Designing a minibinder for methylated-DNA--[protein]-cysteine S-methyltransferase

A tryptophan on a surface helix is the landmark of this site on the target, the DNA repair protein methylated-DNA--[protein]-cysteine S-methyltransferase. The site also includes a proline-bearing loop, nonpolar helix faces and several charged side chains. A 79-residue minibinder lays two helices across it.

Target sequence: MALSVWGRVFNMETCIRTPIGWLLIDYKDEVVERIRFSDTPLDCVEANTKVINELRAYFAGKLTQFTVKPKLPTNSLHRKVYEVLLHIPYGKTCSYSEVAQLVGSTPRGVARIIARNPIPIIIPCHRVVYKTGNIGGYSGGVWRKRFLLELESTTLNLPTGG

Starting binder: QAEELEEMLEEIREEMEFAKRFKGNALEWAREEGGDEEGEIDLERAIKARFDNLYEELQEEYNEVLEELEEEEEEEEEQ

None of these binders has been made or assayed, so all structures and outcomes are computed. Every mutation is in the binder. Each mutant is built from and compared with the baseline, the best design so far, and its mutations are carried forward only if it improves on that design.

1. What does glutamate in place of Arg21 do, where the arginine on the binder's first helix only grazes the target's Asp39? Prediction: Computed binding goes down sharply, and the model finds no convincing bound arrangement. Repulsion between the new carboxylate and Asp39 is a plausible cause, though so faint a contact hardly explains the size of the loss.

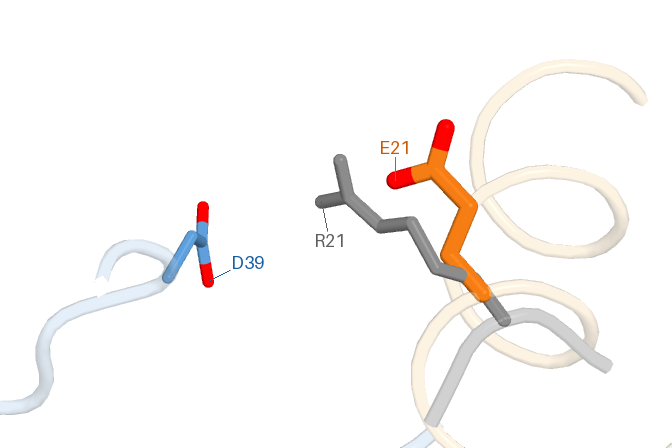
Glutamate (orange) in place of Arg21 (gray), with the target's Asp39 in blue. The close-ups each come from a single predicted structure, whose polar contacts are dashed; the description keeps to bonds found in a majority of the models.

2. On the binder's second helix, Ala46 brushes the target's Pro159 and Leu54 rests against its Arg146. What comes of tyrosine in place of Ala46 and glutamine in place of Leu54? Prediction: This mutant is far less likely to bind, by the model, and cannot be placed reliably. Tyrosine may crowd its surroundings, or polar glutamine may spoil nonpolar packing; the effects cannot be separated.

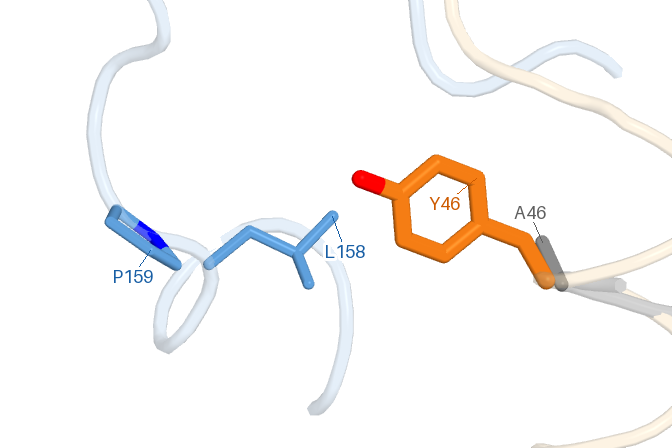
Tyrosine in place of Ala46, with the target's Leu158 and Pro159.

3. How about tyrosine in place of Arg21, at that glancing contact with the target's Asp39? Prediction: Computed binding is about the same, and the baseline stands. Tyrosine also just skims Asp39. The position apparently needs no positive charge, which suggests that glutamate's problem is its negative one.

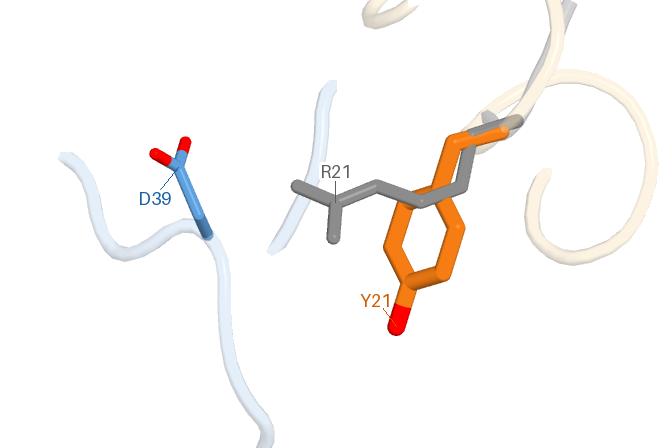
Tyrosine in place of Arg21, beside the target's Asp39.

4. Arg50, on the binder's second helix, lies against the target's Phe147, Glu150 and Leu151. What happens with isoleucine in place of Arg50? Prediction: The mutant is expected to be a stronger binder and becomes the baseline. Isoleucine keeps the same neighbors, and the binder's Ile41 now meets the target's Gly61. A branched hydrocarbon probably suits this largely greasy patch better than a charged group, which is costly to shield from water.

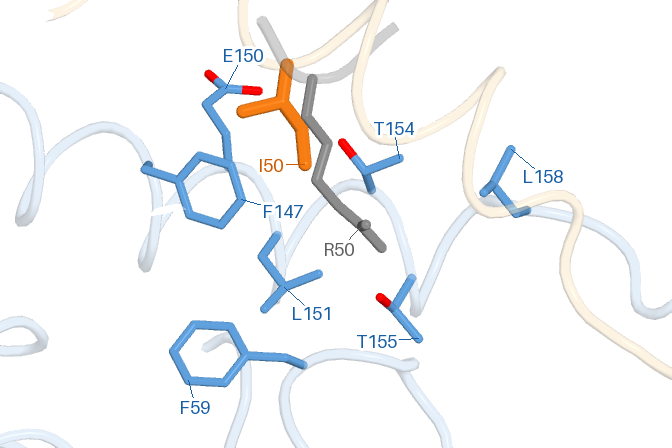
Isoleucine in place of Arg50, with target residues including Phe147, Glu150 and Leu151.

5. What follows from methionine in place of Ala26 and threonine in place of Trp29, both on the first helix? Ala26 touches the target's Pro19; Trp29 covers its Arg17, Thr18, Pro19, Phe59 and Ala60 and hydrogen-bonds to the Arg17 backbone. Prediction: Computed binding drops steeply, with no dependable complex. Threonine probably cannot fill the space left by the indole ring, although crowding by methionine could also contribute.

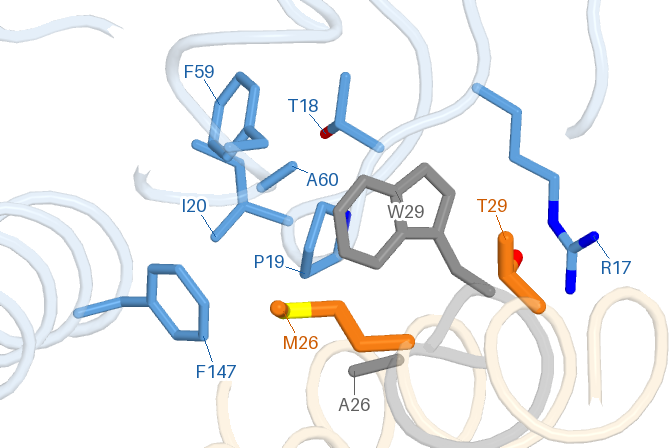
Threonine in place of Trp29 and methionine in place of Ala26, overlaid on the earlier design's pose near the target's Arg17, Pro19 and Phe59.

6. Does aspartate in place of Glu28 matter, given that this first-helix glutamate leans on the target's Arg17 and forms a salt bridge with it? Prediction: The mutant is about as likely to bind, by the model, and is not kept. The shorter acid scarcely reaches Arg17. The bridge may be dispensable because the binder's Glu32 also pairs with that arginine.

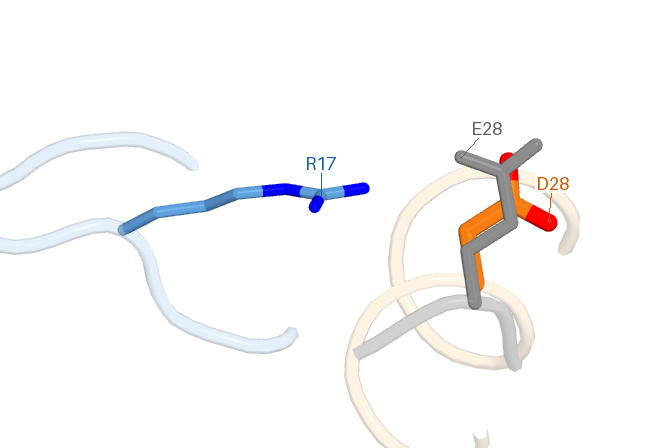
Aspartate in place of Glu28, with the target's Arg17.

7. The binder's loop residue Ile41 touches the target's Gly61, while its Leu54 now sits against the target's Trp143, Arg146 and Phe147. What of threonine in place of Ile41 and tryptophan in place of Leu54? Prediction: A weaker binder is expected. Threonine makes no lasting contact, and tryptophan keeps Trp143 and Arg146 but loses Phe147. The binder's Ala46 gains the target's Thr154, but its Glu15 and Glu40 give up contacts. The bulky ring may shift the helices, though either mutation could be responsible.

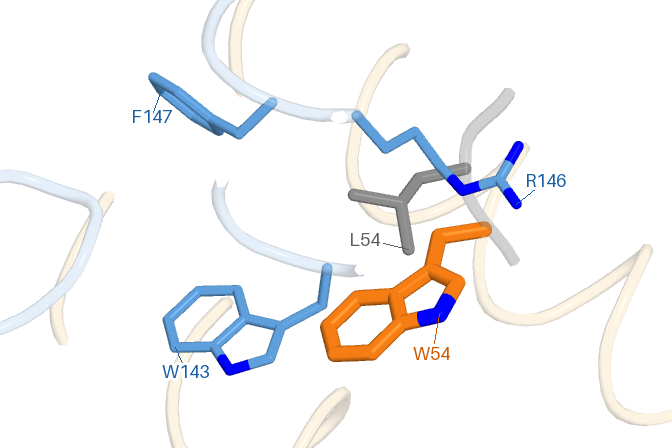
Tryptophan in place of Leu54, with the target's Trp143, Arg146 and Phe147.

8. What do phenylalanine in place of Ala46 and lysine in place of Glu57 do on the second helix? Ala46 only grazes the target's Leu158; Glu57 pairs with the target's Arg146 but sits near its like-charged Glu150. Prediction: Computed binding goes up, and both mutations join the baseline. The ring nestles among the target's Ala60, Gly61, Leu151, Thr154 and Leu158, while lysine forms a salt bridge with Glu150. The binder's Glu15 picks up Arg146, though its Ile41 and Ile47 lose some packing. Filling a hollow and relieving repulsion may both help. Evidently a ring can fit at position 46, so bulk there is a doubtful explanation for mutant 2.

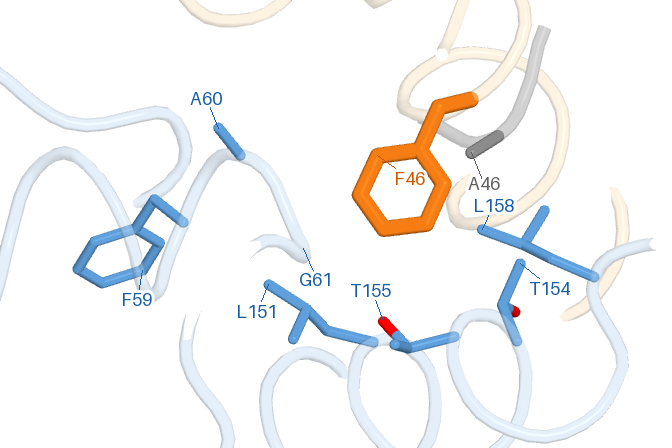
Phenylalanine in place of Ala46, with target residues including Ala60, Leu151, Thr154 and Leu158.

9. Phe18 on the binder's first helix touches the target's Trp143, and Leu58 on the second touches the target's Arg146. How does a mutant fare with methionine in place of Phe18 and phenylalanine in place of Leu58? Prediction: It is more likely to bind, by the model, and takes over as the baseline. Methionine stays on Trp143, while the new ring spans the target's Val142, Trp143 and Arg146. The binder's Ala19 now reaches Trp143, and its Glu15 trades the Arg146 bridge for hydrogen bonds to the Val142 and Trp143 backbone. A closer fit around the tryptophan seems likely, but neither mutation can be credited alone.

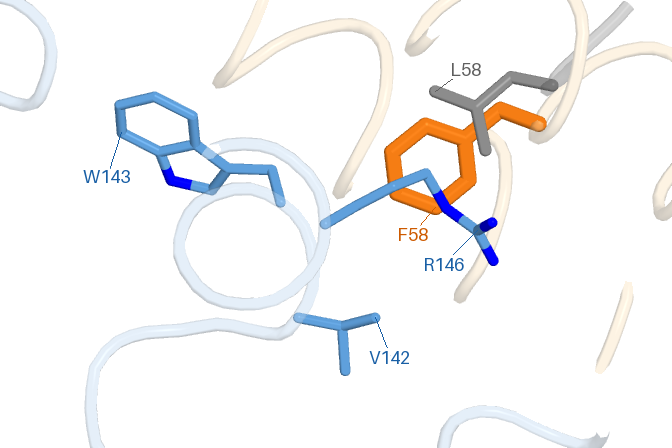
Phenylalanine in place of Leu58, with the target's Val142, Trp143 and Arg146.

10. What is the effect of glutamine in place of Glu14 and aspartate in place of Glu32? Of these first-helix acids, Glu14 has no regular target partner and Glu32 pairs with the target's Arg17. Prediction: Computed binding holds roughly level, so neither is adopted. Glutamine stays clear of the target and aspartate keeps the salt bridge, which presumably leaves the interface much as it is.

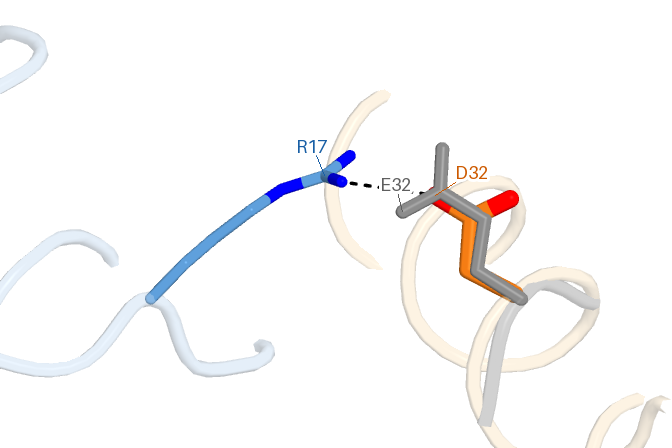
Aspartate in place of Glu32, with the target's Arg17.

11. On the binder's first helix, Glu15 lies against the target's Gly141, Val142 and Trp143, hydrogen-bonding to the valine and tryptophan backbone. What about asparagine in place of Glu15? Prediction: A binder of similar strength is expected, and glutamate stays. Asparagine touches Val142 and Trp143 and preserves the hydrogen bonds, suggesting that a neutral polar group serves as well as a charge.

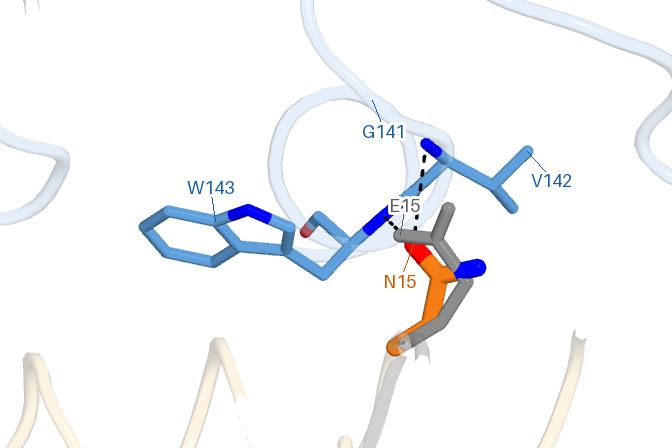
Asparagine in place of Glu15, with the target's Gly141, Val142 and Trp143.

12. What results from tyrosine in place of Glu15, which bonds to that same backbone, and histidine in place of Phe58, which covers the target's Val142, Trp143 and Arg146? Prediction: The mutant is expected to be a much weaker binder, and no trustworthy complex emerges. Tyrosine may be too large to keep the backbone bonds, and histidine too polar for the patch; either or both could matter.

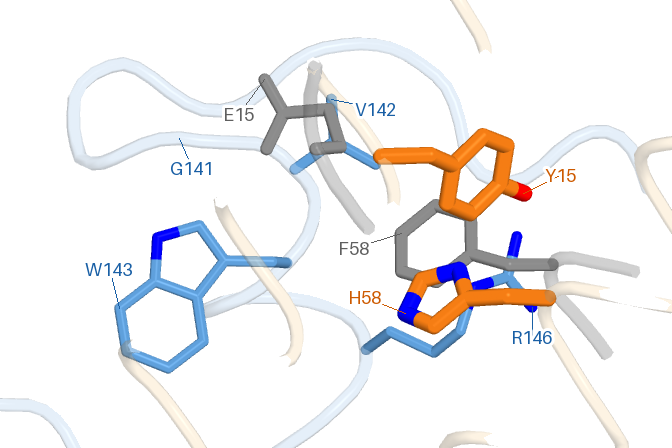
Tyrosine in place of Glu15 and histidine in place of Phe58, overlaid on the earlier design's pose by the target's Val142, Trp143 and Arg146.

13. Phe22, on the binder's first helix, reaches the target's Ile20, Gly21, Asp39 and Trp143. What does isoleucine in place of Phe22 bring? Prediction: By the model, binding becomes far less likely. Isoleucine retains only Trp143, and the binder's Glu15, Asn25 and Trp29 also lose contacts. Being nonpolar is apparently not enough here: the long, flat ring seems to link the target's loops with its tryptophan.

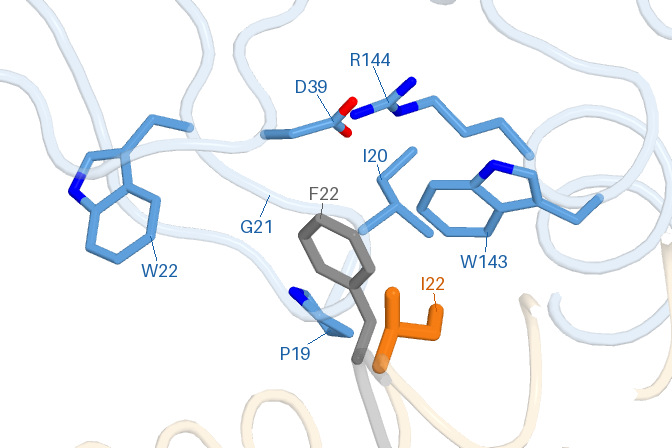
Isoleucine in place of Phe22, with target residues including Ile20, Gly21, Asp39 and Trp143.

14. How do glycine in place of Ala19 and glutamine in place of Gly24 play out on the first helix? Ala19 touches the target's Trp143, and Gly24 has no consistent target contact. Prediction: Computed binding goes down. The new glycine hardly reaches Trp143, glutamine finds no partner, and the binder's Glu15 loses its bonds to the target backbone, although contacts form elsewhere. Losing the methyl group may cost both packing and helix stability, but glutamine's share is unknown.

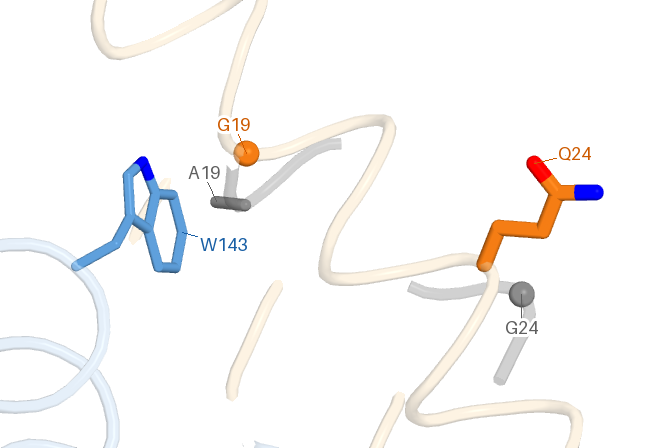
Glycine in place of Ala19 and glutamine in place of Gly24, with the target's Trp143.

15. What if asparagine in place of Glu15, at the target's Val142 and Trp143, comes with arginine in place of Asn53, a second-helix residue resting on the target's Glu150? Prediction: Computed binding barely moves, and the baseline is retained. Asparagine keeps the backbone bonds, and arginine adds a salt bridge to Glu150. That may bring little because the binder's Lys57 already pairs with this acid.

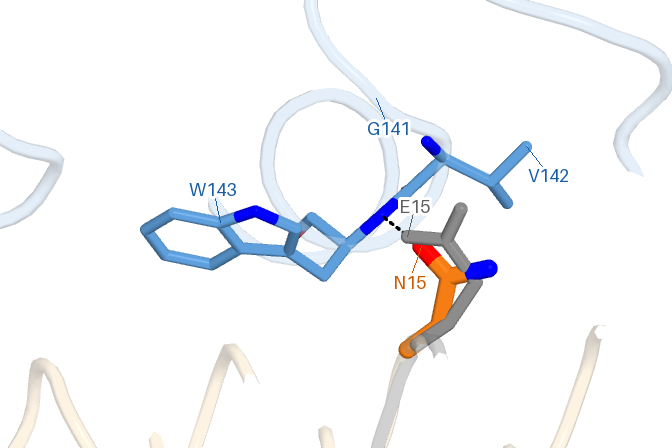
Asparagine in place of Glu15, beside the target's Gly141, Val142 and Trp143.

16. Ala2, near the binder's amino terminus, has no stable target contact, whereas its Glu15 meets the target's Gly141 through Trp143. What comes of valine in place of Ala2 with asparagine in place of Glu15? Prediction: The model finds this mutant about equally likely to bind, so it is set aside. Asparagine again holds the backbone bonds, and valine, also off the interface, probably contributes little.

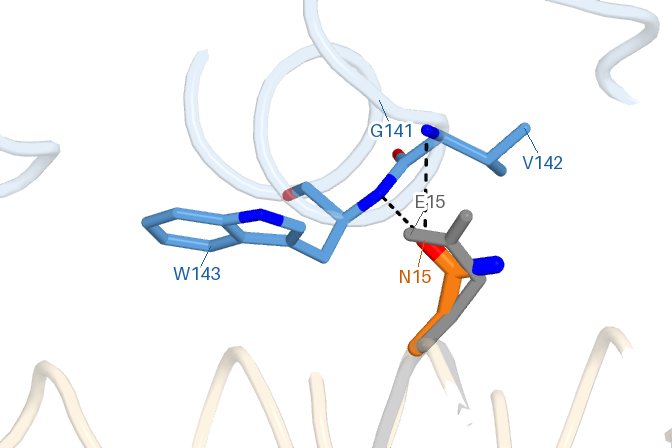
Asparagine in place of Glu15, shown against the target's Gly141, Val142 and Trp143.

The best design overall is mutant 9, which differs from the start by carrying Met18, Phe46, Ile50, Lys57 and Phe58. It is expected to be a far stronger binder than the starting design, and its interface is modelled with confidence.

Final binder: QAEELEEMLEEIREEMEMAKRFKGNALEWAREEGGDEEGEIDLERFIKAIFDNLYEKFQEEYNEVLEELEEEEEEEEEQ

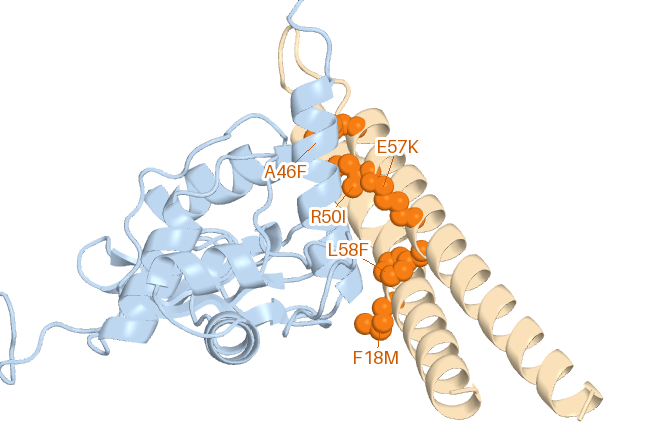
The whole final complex, with the target pale blue, the binder pale orange and the side chains that differ from the start as orange spheres.

What does this target want from a binder? The predictions favor well-fitted nonpolar side chains along both helices. The clearest cases, each tried alone, are the binder's Phe22, between the target's loops and Trp143, and its Ile50, against the target's Phe147 and Leu151. Paired mutations also support the binder's Trp29 over the target's Pro19, its Phe46 between the target's Ala60 and Leu158, its Leu54 on the target's Phe147, and its Met18, Ala19 and Phe58 around the target's Trp143.

At the polar rim, the favored design puts acids near the target's Arg17, Arg56, Lys62 and Arg146, and lysine near its Glu150, though one salt bridge more or less can make little difference. Either glutamate or asparagine at binder position 15 can bond to the target backbone. The predictions argue against glutamate at binder position 21 and against trading the ring at 22 for isoleucine. Less certainly, because these mutations come in pairs, they discourage shrinking the binder's Ala19 or Trp29, glutamine or tryptophan at 54, and tyrosine at 15 with histidine at 58.